# Mutating a minibinder against a pyridoxamine 5'-phosphate oxidase putative domain-containing protein from Microthrixaceae

Target sequence: MSHPVELEELAVALDRYGNHAFLLTTSDDLRPHISHVTLELSNGALTCAAGRTTGANATARSNVSLLWPAPTEGEFSLIVDGDATLHGETLRVAPTGAIRHRPASNPDCTVDCEPLANG

Starting binder: MSKAEREERRARESLRENLRIVADELRAQGASPGQIRSAQSALRVIHRKVFRGIRRMRRAEEAAQ

Co-folded model of the target and the binder:
């Protein structure tokens, strides 16, 4: 299940999640590419070093996503969407939305519990 | 195979690859299996959103022709 996070609260949330995240960009052949990046938050934007593939993808398709894994079991992961621009070898991501997410945990969930059994 | 079938196969292959990359990285960091599954669940959310956006854009382009 997913809960919205206000962008103003992002700095406080990142203190809990740390500055290591997965960055997802999309190539011209519509193939999502993942890289593990180190981010800094400055003036309302997130920055990281960009490799060649990540930089090319983000230049061509500026809408990107970031994933911070849940810090412990049972907690939410943090997903941040943003608009990226490349400045030299530095990618600058302006956040446009953020949500927290964890797998649904519902003992009465018949749909999530049945599909594997019916296989 | 049709264009839609090729796109679906590529989407499944891309998701499988990225799920493995996330799991391998987190495992190398000492994450628990539960943490890995949780991160993979979040990655599926991101992938679904990306592919919905791609399909909408492609349909709009086709309609404009």
């Amino acid at each position: 299940m997913s809960h919205p996070v206000e962008l103003e609260e992002l700095a406080v949330a990142l203190d809990r999640y740390g500055n290591h995240a997965f960055l997802l960009t999309t190539s011209d052949d519509l193939r999502p590419h993942i890289s593990h990046v180190t981010l800094e938050l400055s003036n309302g934007a997130l920055t990281c070093a960009a490799g060649r593939t990540t930089g090319a993808n983000a230049t061509a398709r500026s809408n990107v996503s970031l994933l911070w894994p849940a810090p412990t079991e049972g907690e939410f992961s943090l997903i941040v969407d943003g608009d990226a621009t490349l400045h030299g070898e530095t990618l600058r991501v302006a956040p446009t939305g953020a949500i927290r997410h964890r797998p649904a945990s519902n003992p009465d969930c018949t749909v999530d519990c049945e599909p594997l059994a019916n296989g | 195979m049709s264009k839609a079938e090729r796109e679906e196969r590529r989407a499944r292959e891309s998701l499988r690859e990225n799920l493995r990359i996330v799991a391998d990285e987190l495992r190398a960091q000492g994450a628990s299996p539960g943490q890995i599954r949780s991160a993979q669940s979040a990655l599926r959310v991101i992938h679904r959103k990306v592919f919905r956006g791609i399909r909408r854009m492609r349909r709009a382009e086709e309609a404009a022709q």

All structures and outcomes here are computed predictions, plausible but untested by experiment.

## R37M/A39Q

The predicted binding call for R37M/A39Q, against the starting template, is a loss. Both sit on binder helix 2. Methionine gives up R37's faint contact with target E73, while Q39 keeps alanine's packing on target P69, adds F22 and L67, and hydrogen-bonds to S77. These richer contacts don't explain the loss.

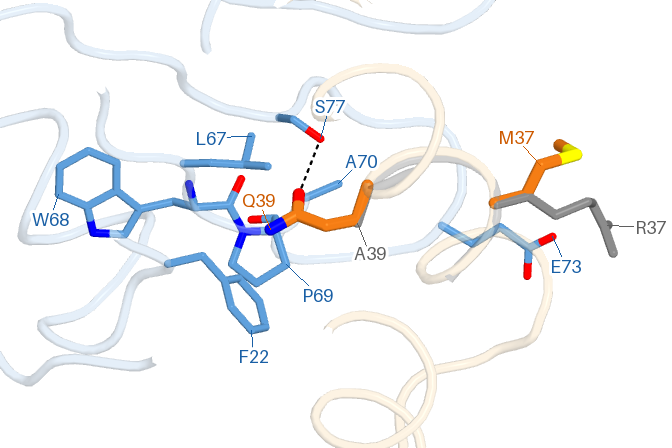
R37M/A39Q near target F22, P69, E73 and S77, with old side chains gray, new ones orange and target residues blue. In every panel, a dashed line is a polar contact in that particular model; the description keeps to bonds found in a majority of the models.

## L43Q/V45L

The predicted outcome of L43Q/V45L is no real change in binding. On helix 2, polar Q43 only grazes target I34, where leucine packs, and L45 keeps target H101 but loses I79. The model tolerates this thinner packing, and the template stays.

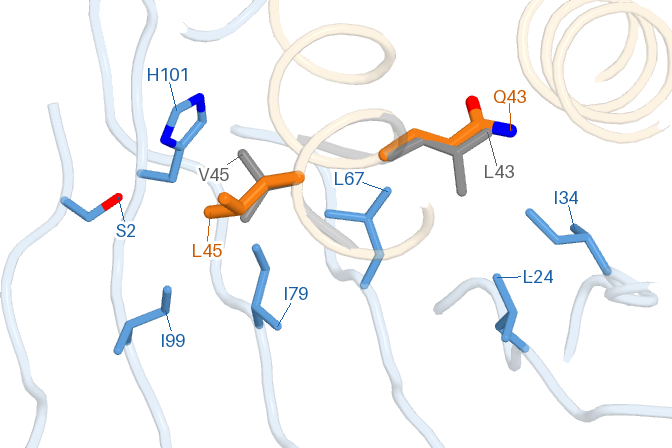
L43Q/V45L beside target I34, I79 and H101.

## E7W/S14N

Predicted affinity goes up with E7W/S14N, which becomes the template. Both lie on helix 1, where neither residue at position 7 holds a steady contact. S14 merely brushes target R31 and P32, whereas the longer N14 packs on R31 and hydrogen-bonds to the P32 backbone. That bond is a plausible cause, though the mutations aren't tested separately.

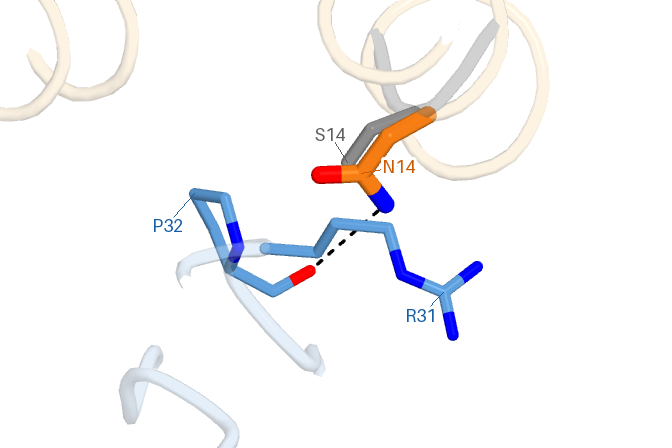
S14N beside target R31 and P32.

## E25Y/S38N

For E25Y/S38N, the predicted call is unchanged binding. Y25 on helix 1 keeps glutamate's packing against target F22 and H36 and adds a hydrogen bond to H36. N38 on helix 2 still touches target P103, and its amide bonds to S77 and the E75 backbone. The extra bonds bring no clear gain, so the template stands.

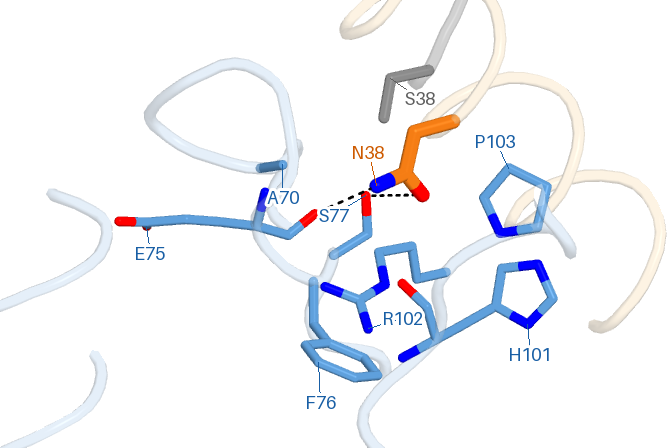
S38N among target E75, S77 and P103.

## Q35Y/A42P/M57Y

The modelled outcome of Q35Y/A42P/M57Y is a large loss of binding. Along helix 2, Y35 trades glutamine's backbone bond at target P71 for one at A70, and Y57 loses methionine's slight touch on target L30. P42 occupies alanine's spot against target L67, I79 and H101. A mid-helix proline may distort this central packing, and binder S38 and I46 do lose contacts.

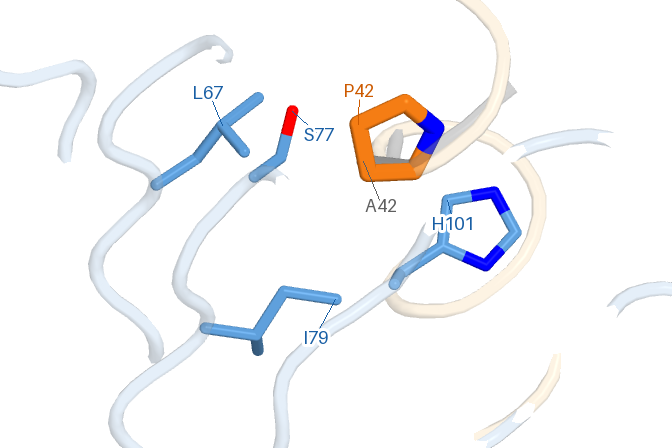
A42P against target L67, S77, I79 and H101.

## S32H/S41Y

Predicted affinity drops with S32H/S41Y. In the binder's loop, H32 turns a faint contact with target E73 into a hydrogen bond. On helix 2, Y41 packs on target R102 and P103 but forfeits serine's bonds to H101 and D112, suggesting that a small hydroxyl fits better here.

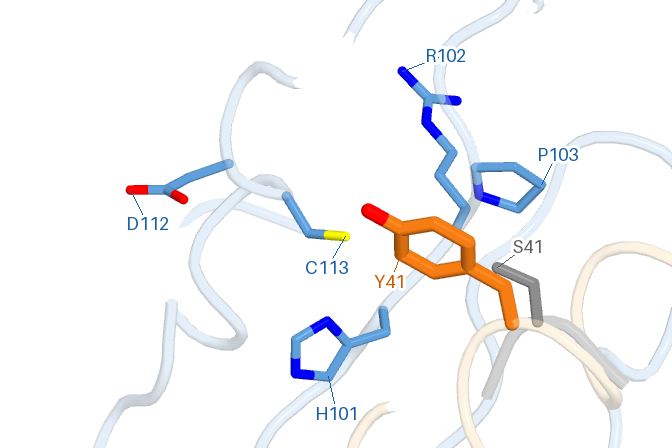
S41Y near target H101, R102, P103 and D112.

## R10D/V22I

The computed binding call for R10D/V22I is no change. On helix 1, D10 replaces a like-charge approach to target R31 with a salt bridge, and I22 extends valine's packing from target F22 to I34. Both look sensible chemically, yet the template isn't displaced.

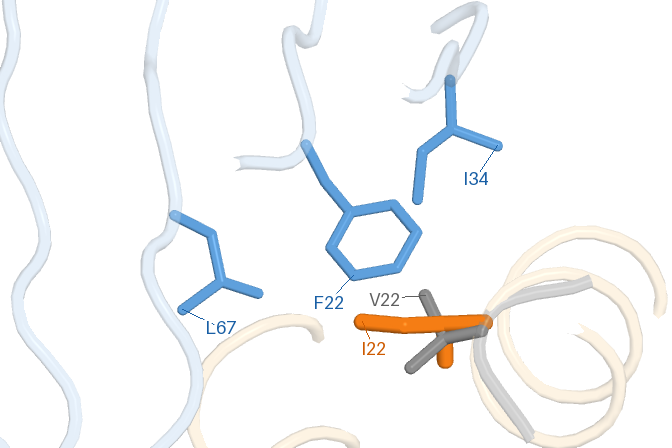
V22I beside target F22 and I34.

## L26F/L43E/I54L

The predicted outcome of L26F/L43E/I54L is a steep loss of binding. F26 on helix 1 keeps target F22 but loses P69, and L54 on helix 2 still meets target L30. E43 gives up leucine's packing on target L24 and I34, and a charge probably suits that greasy patch poorly. The binder shifts, breaking the bonds from its N14 and N18 to the target P32 backbone.

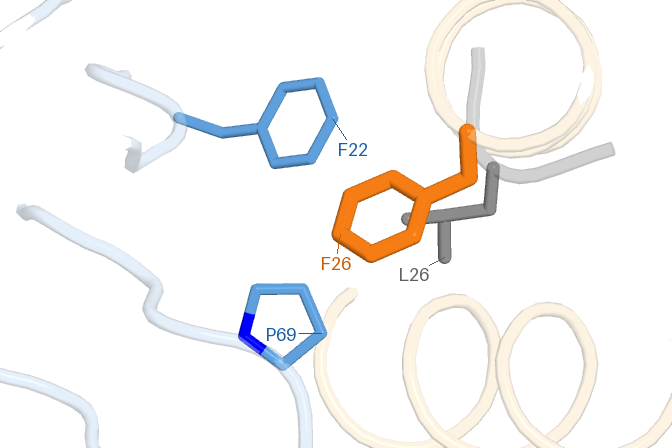
L26F near target F22 and P69.

## L26E/G34H

Predicted affinity stays flat with L26E/G34H, so the template is retained. E26 holds target P69 but releases F22, while H34 on helix 2 packs on target E73, which glycine hardly reaches. Position 26 apparently needn't be hydrophobic.

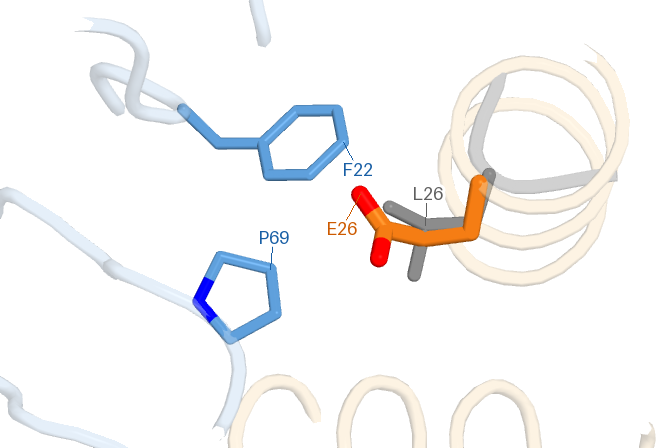
L26E near target F22 and P69.

## N14Y/R48N

The predicted call on N14Y/R48N is no change in binding, and neither mutation is kept. Y14 swaps the bond to the target P32 backbone for packing on that proline, still touching R31. N48 on helix 2 drops a marginal contact with target D112. The bond from position 14 thus seems dispensable, perhaps because ring packing compensates.

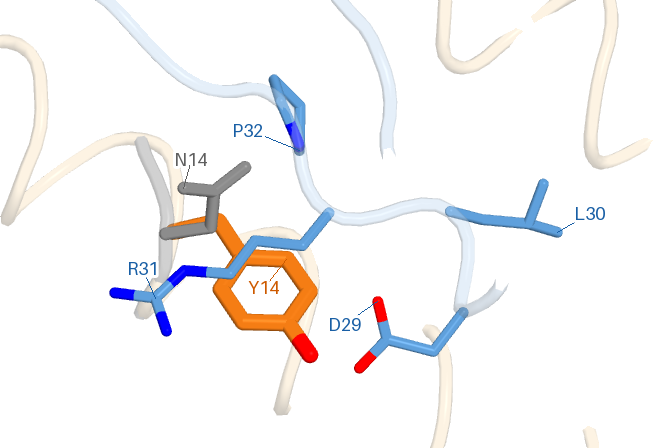
N14Y against target R31 and P32.

## E25Y/S38N/V50P

The predicted outcome of E25Y/S38N/V50P is a gain in binding, making it the new template. Y25 and N38 again add bonds to target H36, S77 and the E75 backbone. On helix 2, P50 extends valine's packing from target P32 to L30, although binder K49 loses its salt bridge to target D81. Since E25Y/S38N alone is neutral, V50P makes the difference in this background, perhaps by reshaping the helix toward target L30.

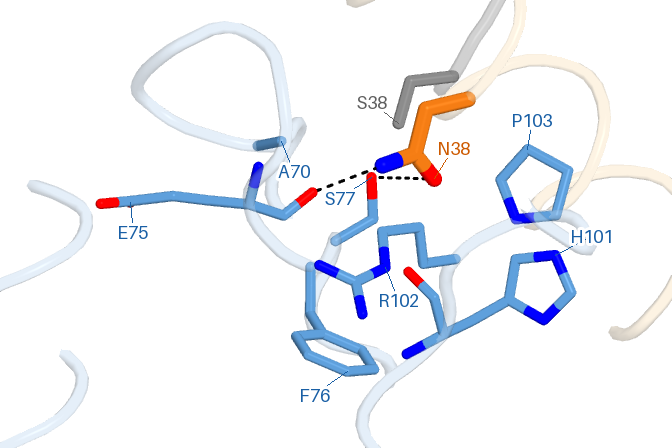
S38N with target E75, S77 and P103.

## R10K/N38T

Modelled affinity falls with R10K/N38T. K10 only skims target R31, where arginine packs. T38 keeps target P103 but loses the bonds to S77 and the E75 backbone, and binder S32 and Q35 each lose a bond nearby. Threonine may be too short to reach those partners.

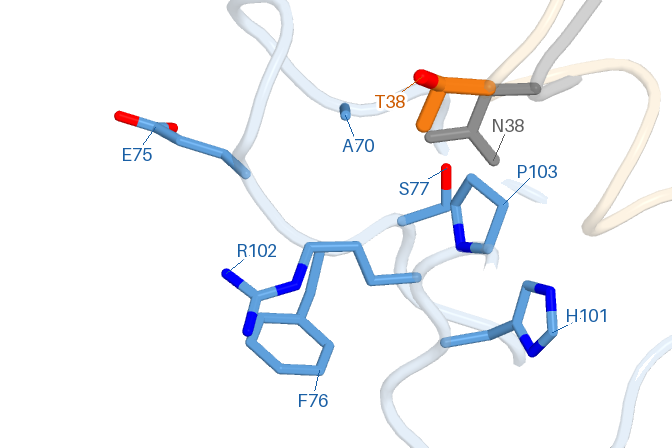
N38T near target E75, S77 and P103.

## N18V/S32T/I54V

The predicted binding call for N18V/S32T/I54V is a heavy loss. T32 preserves the bond to target E73, and V54 the packing on target L30. On helix 1, V18 still meets target I34 but cannot make asparagine's bond to the P32 backbone, and binder N14 loses its bond there too. That lost anchoring is the likeliest cause.

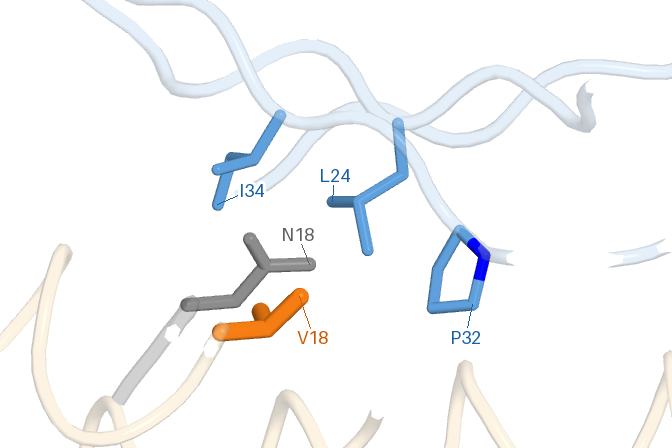
N18V beside target P32 and I34.

## L26V/N38D/H47Y

The computed outcome of L26V/N38D/H47Y is essentially unchanged binding, and the template remains. V26 still packs on target P69, and Y47 on helix 2 takes over histidine's contact with target P32. D38 loses the same bonds as T38, so their loss alone may not explain the R10K/N38T result.

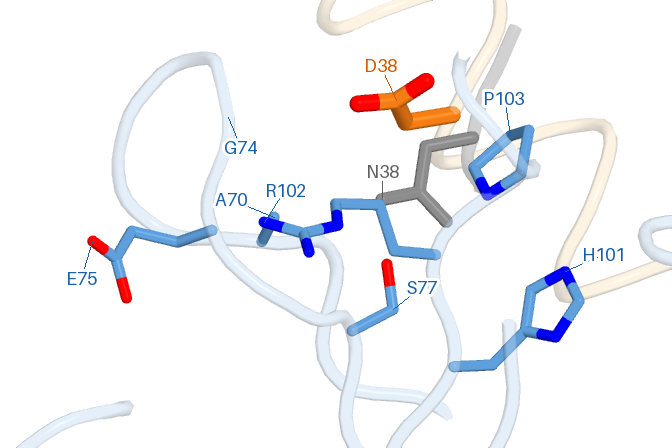
N38D near target E75, S77 and P103.

## R37Q/K49D

Predicted affinity goes down with R37Q/K49D. Position 37 has no steady contact before or after, and D49 on helix 2 loses only lysine's glancing touch on target N63. Contacts explain little here, though removing positive charge may be unhelpful against this acidic target.

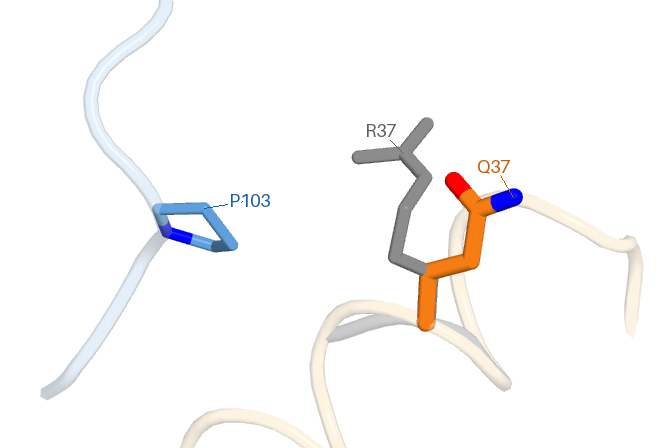
R37Q with target P103.

## N14S/I46F

For N14S/I46F, the predicted call is a large loss of binding. S14 keeps the bond to the target P32 backbone but stops packing on R31. On helix 2, F46 retains isoleucine's contacts with target L24 and S65 but exchanges I79 for P32. The ring may fit this site badly, although the return to serine could also contribute.

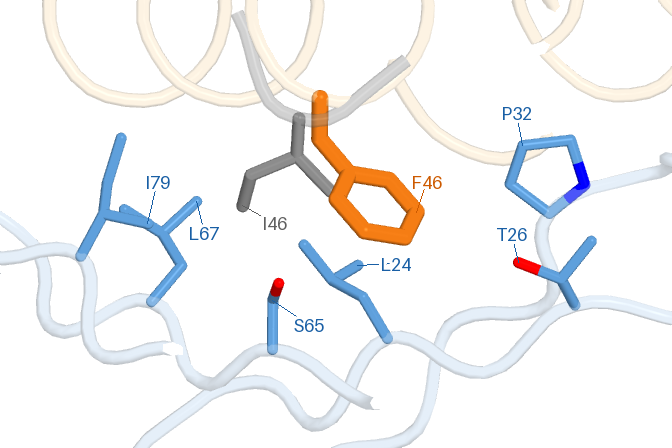
I46F among target L24, P32, S65 and I79.

## N18L/Y25E

The predicted outcome of N18L/Y25E is a sharp loss of binding. L18 packs on target P32 and I34 without asparagine's backbone bond, and E25 keeps target F22 but loses H36. As with V18, a nonpolar residue here accompanies a large drop, which points to the missing bond without isolating it.

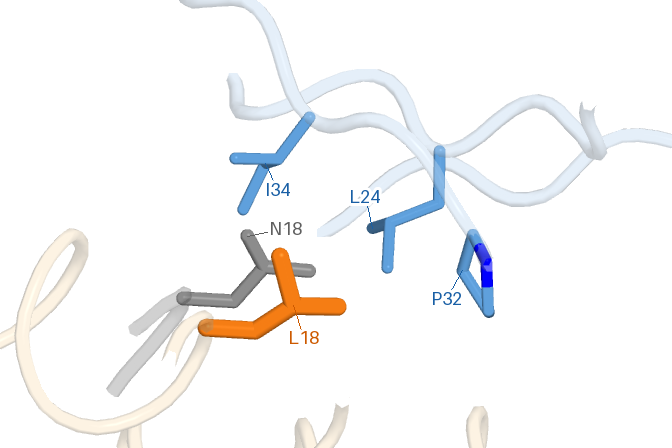
N18L beside target P32 and I34.

## What the target wants from a binder

The best design overall is E7W/S14N/E25Y/S38N/V50P, with a confidently modelled interface and stronger predicted binding than the start.

Final binder: MSKAERWERRARENLRENLRIVADYLRAQGASPGQIRNAQSALRVIHRKPFRGIRRMRRAEEAAQ

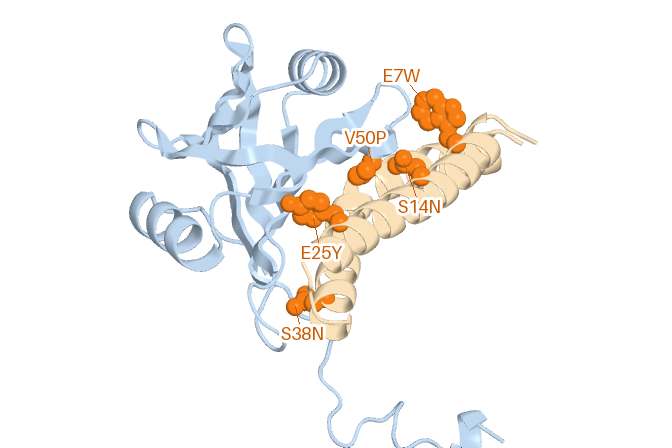
The final complex, target pale blue and binder pale orange, with side chains that differ from the start as orange spheres.

On helix 1, the predictions favor a hydrogen-bonding amide at 18 for the target P32 backbone. Asparagine or tyrosine at 14 packs on target R31, and aliphatic residues at 21 and 22 cover target I34 and F22. Y25 bonds to target H36, while 26 accepts several side chains.

On helix 2, they favor a small residue at 42 and aliphatic ones at 43, 45 and 46, against target L24, L67, I79 and H101. Polar Q35, N38 and S41 bond to the target's A70/P71 backbone, S77 and H101 respectively, and proline at 50 packs on target L30 and P32.

The mutations to avoid, on these predictions, are nonpolar residues at 18, proline at 42, an acid at 43, aromatics at 41 or 46, and loss of positive charge at 37 or 49. Each appears only alongside other mutations, so these warnings are inferences. Extra contacts alone often bring no predicted gain.